# A nanobody against a RelE/ParE family toxin

The starting design is a nanobody that lays CDR3 along a strand and the neighbouring helices of its target, while CDR2 and framework residues meet a helical face. The target is a type II toxin-antitoxin system RelE/ParE family toxin from Hymenobacter, or possibly one domain of it.

Target: MSDSNGQIRSLKIYGDEFWTFYNKQNQKIQDRILWTFRLIREIPVVPEKYLKHLTGTVGLYEIRISAGSDIFRIFCFFDEGRLVIVLNGFQKKTQKTPPNEIERAERLRKQYYEDKAK

Starting design: QVQLQESGGGLVQAGDSLRLSCAASGRVSNLNVMGWFRQAPGKEREFVAASNNKDYVEDSVKGRFTISRNNAKNTVYLQMNSLKPEDTAVYYCVAVTFTLDSSRRLWDIDFYWGQGTQVTVSS

All structures, and all verdicts on whether a swap strengthens, weakens or preserves binding, come from computation rather than measurement. Numbering runs sequentially along each chain, not by an antibody scheme. Every swap is made in the binder and compared with the template, the best design so far.

## CDR3 beside the target's Arg41

Q: Binder Ile109 packs against target Ile13 and Phe37, and its backbone hydrogen-bonds to Arg41. How does swapping isoleucine 109 to aspartate affect affinity?

A: Predicted affinity falls sharply, and no reliable bound arrangement emerges. A charge is probably too costly to bury against these nonpolar side chains.

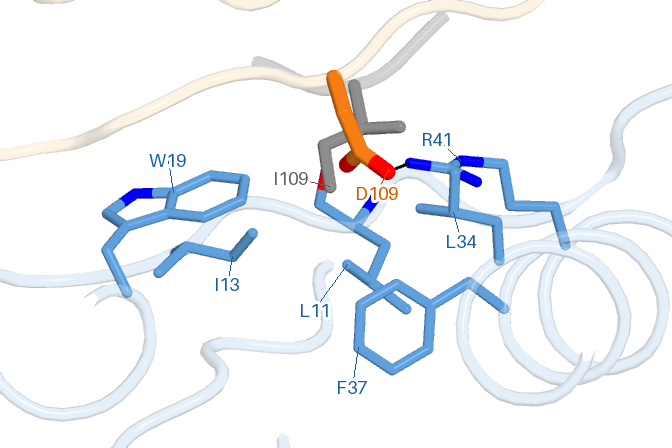
Isoleucine 109 to aspartate near target Ile13, Phe37 and Arg41, with the old side chain gray, the new one orange and target residues blue. Each close-up shows one of several predicted models, with close polar atoms joined by dashes; the text goes by what most predictions agree on, which may be fewer bonds.

Q: Binder Phe111 rests on target Leu34, Trp35, Arg38 and Arg41. With phenylalanine 111 to leucine, does the variant retain, exceed or fall short of the template's binding?

A: It is predicted to fall far short. Leucine keeps only target Arg38, and binder Asp59 loses its salt bridge to target Lys28. Other binder residues pick up packing on Leu34 and Trp35, but apparently cannot replace the broad ring.

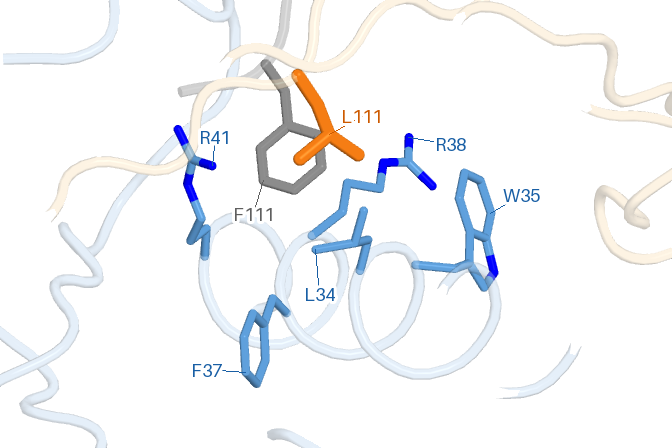
Phenylalanine 111 to leucine, with target Leu34, Trp35, Arg38 and Arg41.

## CDR2 and the flanks of CDR3

Q: Binder Asn52 hydrogen-bonds to target Gln27. Should I expect asparagine 52 to glycine to leave binding intact or change it?

A: Expect a change for the better. Glycine hardly reaches Gln27, but the backbones of binder Asn53 and Lys54 now bond to it, and Asn53 also bonds to target Gln30. Losing the side chain probably lets the loop settle closer. This variant becomes the template.

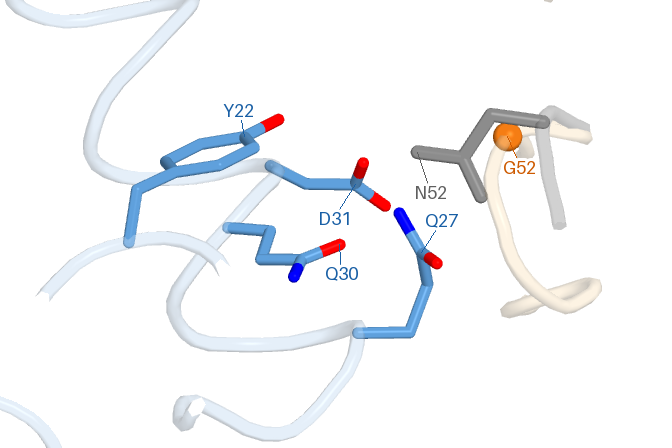
Asparagine 52 to glycine, with target Gln27 and Gln30.

Q: Binder Phe98 lies against target Trp19 and Leu34. Might phenylalanine 98 to glutamate bind more poorly?

A: Yes, much poorer binding is expected. Glutamate touches only Trp19, and binder Asn53 loses its bonds to target Gln27 and Gln30. A carboxylate likely suits this hydrophobic patch badly.

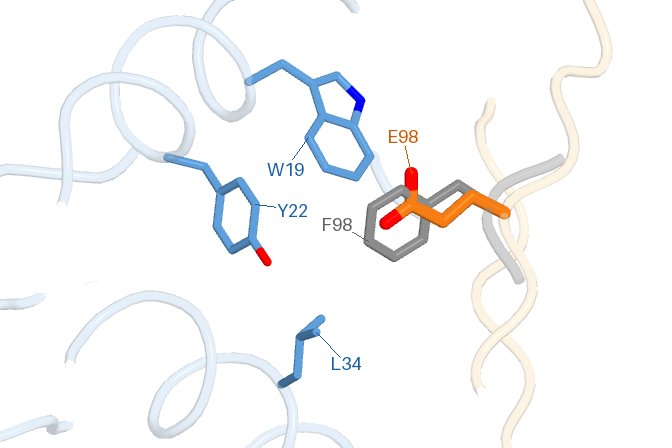
Phenylalanine 98 to glutamate, with target Trp19, Tyr22 and Leu34.

Q: Binder Arg105 packs against and hydrogen-bonds to target Tyr14, pairs backbones with Gly15 and forms a salt bridge with Asp115. What does arginine 105 to asparagine do to affinity?

A: There is no discernible predicted effect, and the template stays. Only the backbone bond to Gly15 survives, suggesting that arginine's side-chain contacts add little overall.

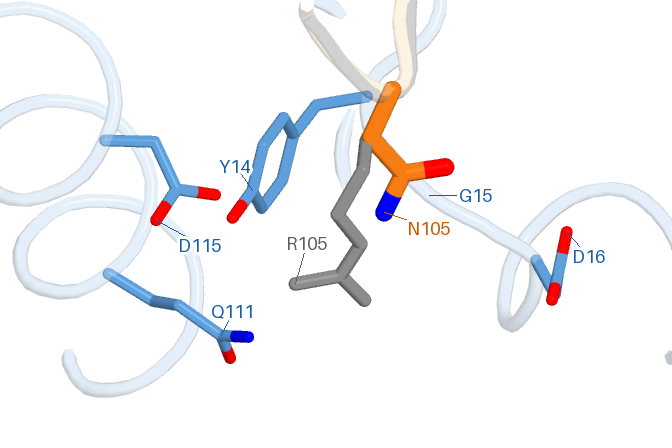
Arginine 105 to asparagine, with target Tyr14, Gly15 and Asp115.

Q: Binder Lys54 leans on target Gln27 and bonds to it through the backbone. Does lysine 54 to glycine match, beat or trail the template?

A: It beats the template in predicted binding and replaces it. The backbone bond remains, while the packing on Gln27 goes, as does binder Ile109's contact with target Trp19. The contacts do not explain the gain, though glycine may ease the loop's turn.

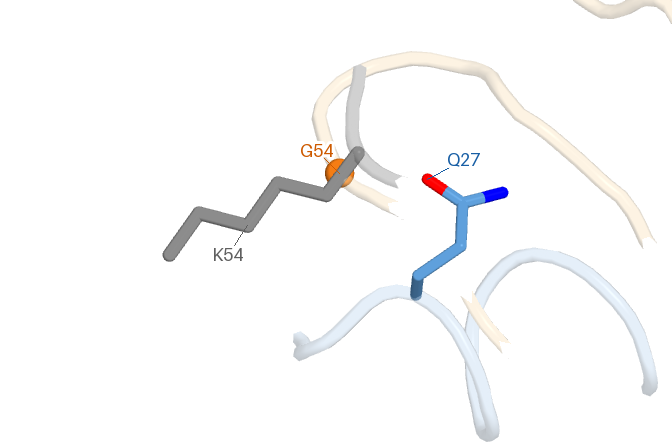
Lysine 54 to glycine, with target Gln27.

Q: In this template, binder Arg105 still engages target Tyr14, Gly15 and Asp115. Should arginine 105 to asparagine change binding here?

A: Binding is predicted to stay intact, and the swap is not kept. Again only the Gly15 backbone bond remains, so the main chain seems to be what matters.

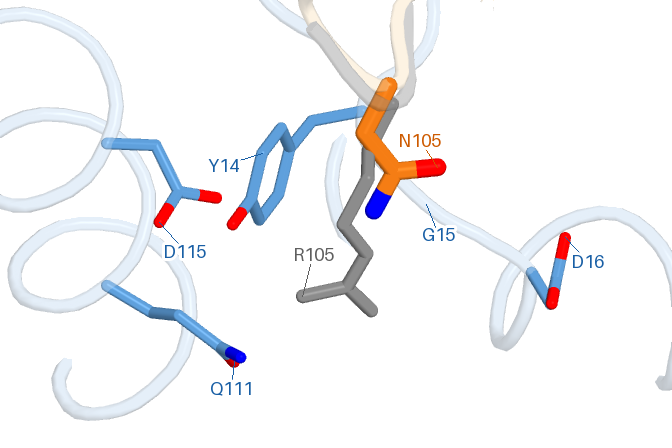
Arginine 105 to asparagine, with target Tyr14, Gly15 and Asp115.

Q: Binder Asn53 hydrogen-bonds to target Gln30 and, through its backbone, to Gln27. Might asparagine 53 to histidine weaken binding?

A: Yes, weaker binding is expected. The Gln27 bond holds, but contact with Gln30 is lost, perhaps because the rigid ring cannot turn to meet it.

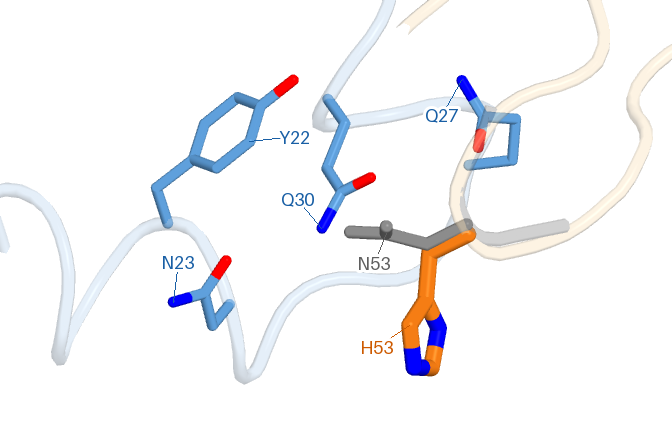
Asparagine 53 to histidine, with target Gln27 and Gln30.

## The hydrophobic face and its rim

Q: Binder Ile109 now packs against target Ile13, Leu34 and Phe37, with its backbone bonded to Arg41. How does isoleucine 109 to valine affect affinity?

A: Predicted affinity is about the same, so isoleucine stays. Valine keeps Ile13 and the Arg41 bond, and trades Leu34 and Phe37 for target Leu11. Taken with the aspartate result, this suggests that nonpolar character matters more than exact size.

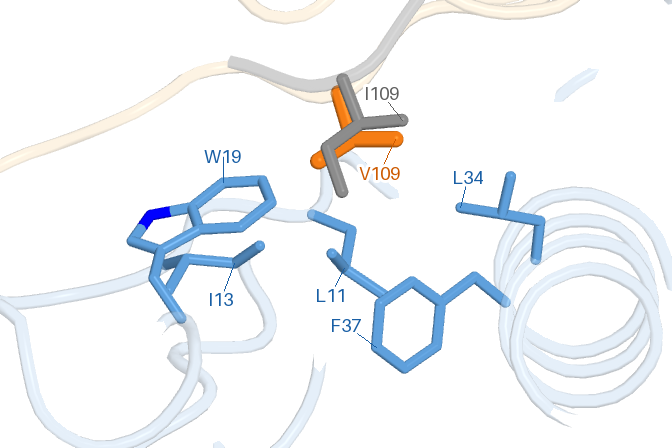
Isoleucine 109 to valine, with target Leu11, Ile13, Leu34 and Phe37.

Q: Binder Phe98 now sits against target Trp19, Tyr22 and Leu34. Does phenylalanine 98 to leucine retain, exceed or fall short of the template's binding?

A: The prediction is that it falls short. Leucine reaches only Trp19, and binder Ile109 slips off target Ile13 and Phe37. Since both leucine and glutamate lose ground, the patch seems to need the ring's breadth as well as hydrophobicity.

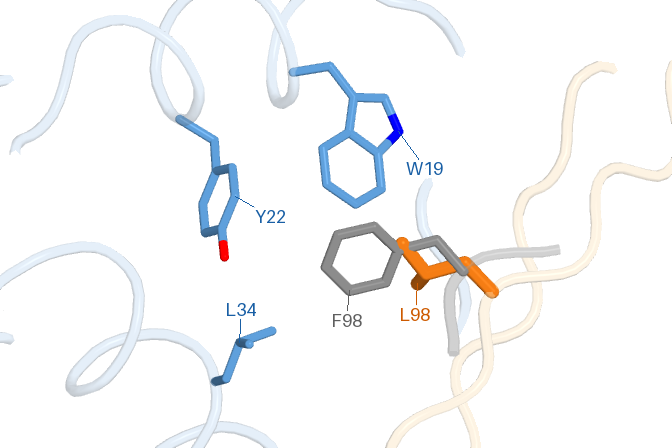
Phenylalanine 98 to leucine, with target Trp19, Tyr22 and Leu34.

Q: Binder Tyr56 packs against target Gln27 and Lys28. Should I expect tyrosine 56 to aspartate to alter binding?

A: Yes, predicted binding improves, and this becomes the template. Aspartate keeps both contacts and adds a salt bridge to Lys28. It also touches the like-charged target Asp31, which binder Phe47 leaves. The salt bridge probably outweighs that repulsion.

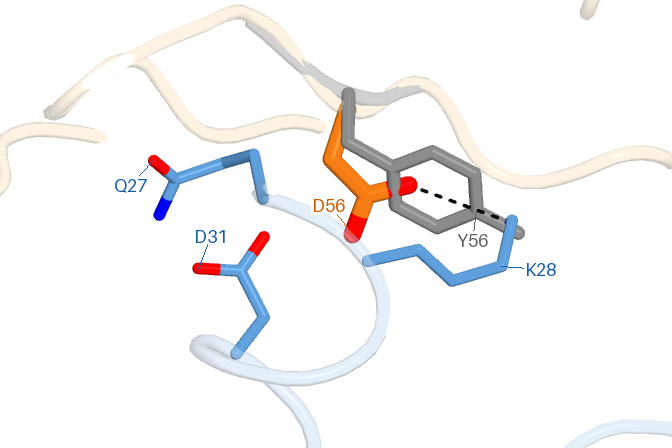
Tyrosine 56 to aspartate, with target Gln27, Lys28 and Asp31.

Q: Binder Phe111 still covers target Leu34, Trp35, Arg38 and Arg41. Might phenylalanine 111 to tryptophan bind more poorly?

A: No, similar binding is expected, and phenylalanine stays. Tryptophan keeps those partners and adds target Phe37, while binder Val33 loses target Leu34. Given leucine's result, the site appears to want an aromatic ring, with no reward for a larger one.

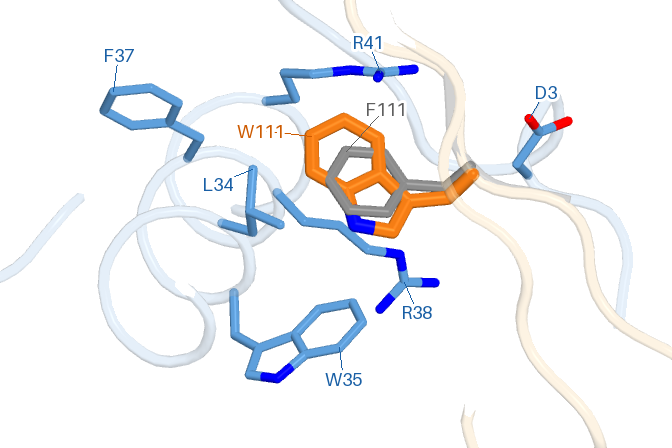
Phenylalanine 111 to tryptophan, with target Leu34, Trp35, Phe37, Arg38 and Arg41.

## Along the helix from the target's Gln27 to Trp35

Q: Binder Gly54 bonds to target Gln27 through its backbone. What does glycine 54 to arginine do to affinity?

A: Predicted affinity drops steeply. Arginine keeps the bond and packs against Gln27, but binder Asn53 loses its bond to target Gln30, and binder Asp56 leaves target Asp31. As with lysine, a long, positive side chain seems to fit this loop less well than glycine.

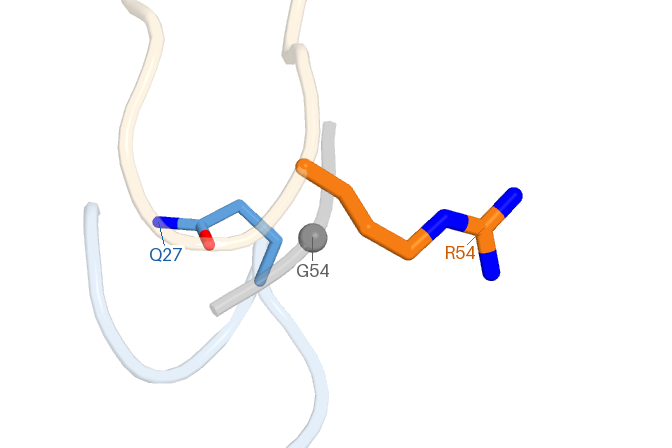
Glycine 54 to arginine, with target Gln27.

Q: Binder Gly52 only grazes target Gln27. Does glycine 52 to threonine match, beat or trail the template?

A: It is predicted to trail. Threonine hydrogen-bonds to Gln27, as asparagine did, but binder Asn53, Asp59 and Val33 lose their contacts with target Gln30, Lys28 and Leu34, respectively. A side chain here probably gains its own bond by displacing the loop.

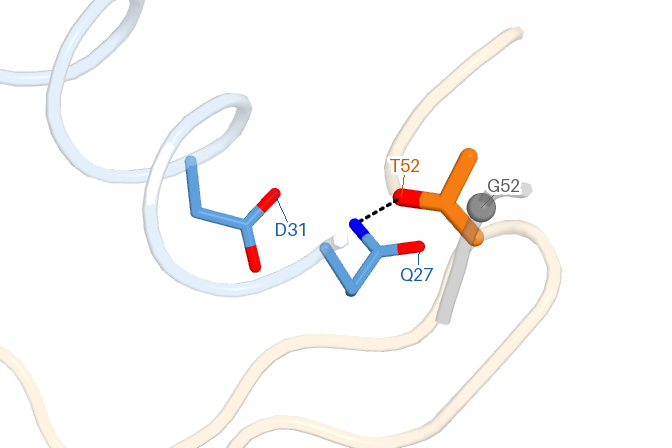
Glycine 52 to threonine, with target Gln27 and Asp31.

Q: Binder Val94 packs against target Trp35. Should I expect valine 94 to alanine to leave binding intact?

A: No, expect a change for the worse. Alanine makes no lasting contact with the target, and likely leaves a gap beside the Trp35 ring.

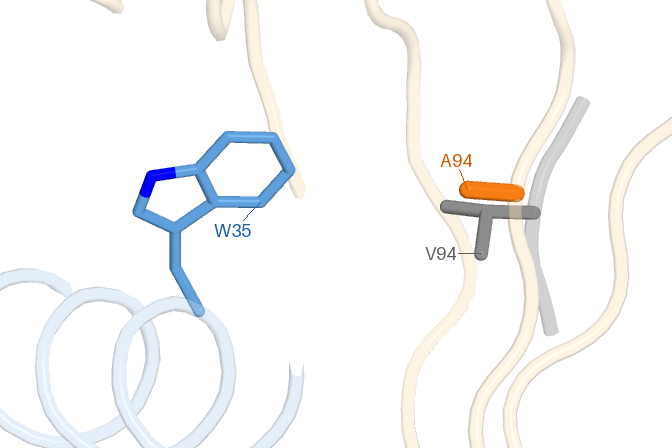
Valine 94 to alanine, with target Trp35.

Q: Binder Asn53 still bonds to target Gln27 and Gln30. Might asparagine 53 to lysine bind more poorly?

A: No, binding is expected to be similar, and asparagine stays. Lysine keeps the Gln27 bond, packs against Gln30 and hydrogen-bonds to the backbone of target Asn23 and Gln25. Unlike histidine, it stays in touch with Gln30, which may explain why it is tolerated.

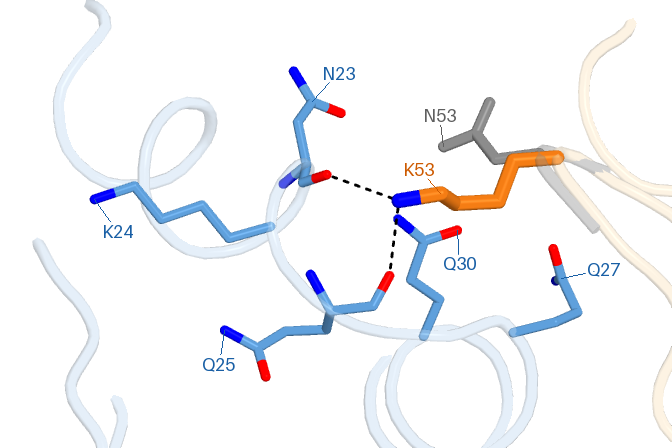
Asparagine 53 to lysine, with target Asn23, Gln25, Gln27 and Gln30.

## What this target wants

The best design carries asparagine 52 to glycine, lysine 54 to glycine and tyrosine 56 to aspartate, all in CDR2. It is predicted to bind far better than the start, with a confidently modelled interface.

Final design: QVQLQESGGGLVQAGDSLRLSCAASGRVSNLNVMGWFRQAPGKEREFVAASGNGDDVEDSVKGRFTISRNNAKNTVYLQMNSLKPEDTAVYYCVAVTFTLDSSRRLWDIDFYWGQGTQVTVSS

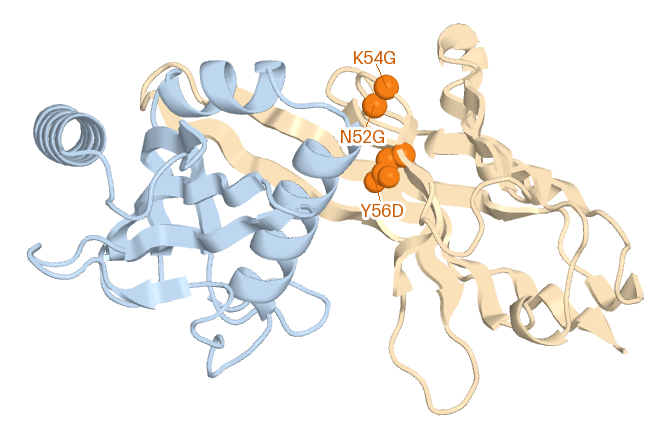
The final complex, with the target pale blue, the binder pale orange and the side chains that differ from the start as orange spheres.

The predictions favor a hydrophobic centre. That means phenylalanine at binder position 98 against target Trp19, Tyr22 and Leu34, and phenylalanine or tryptophan at binder 111 over target Leu34, Trp35 and Arg38. Binder 109 suits isoleucine or valine beside target Ile13, and binder 94 suits valine against target Trp35.

At the polar rim, they favor glycine at binder 52 and 54, where the loop's backbone meets target Gln27. Asparagine or lysine at binder 53 reaches target Gln30, and aspartate at binder 56 pairs with target Lys28. Binder 105 accepts arginine or asparagine, both of which keep the backbone bond to target Gly15.

In the binder, the predictions argue against acidic residues at 98 or 109, leucine at 98 or 111, alanine at 94, histidine at 53, and side chains that crowd 52 or 54.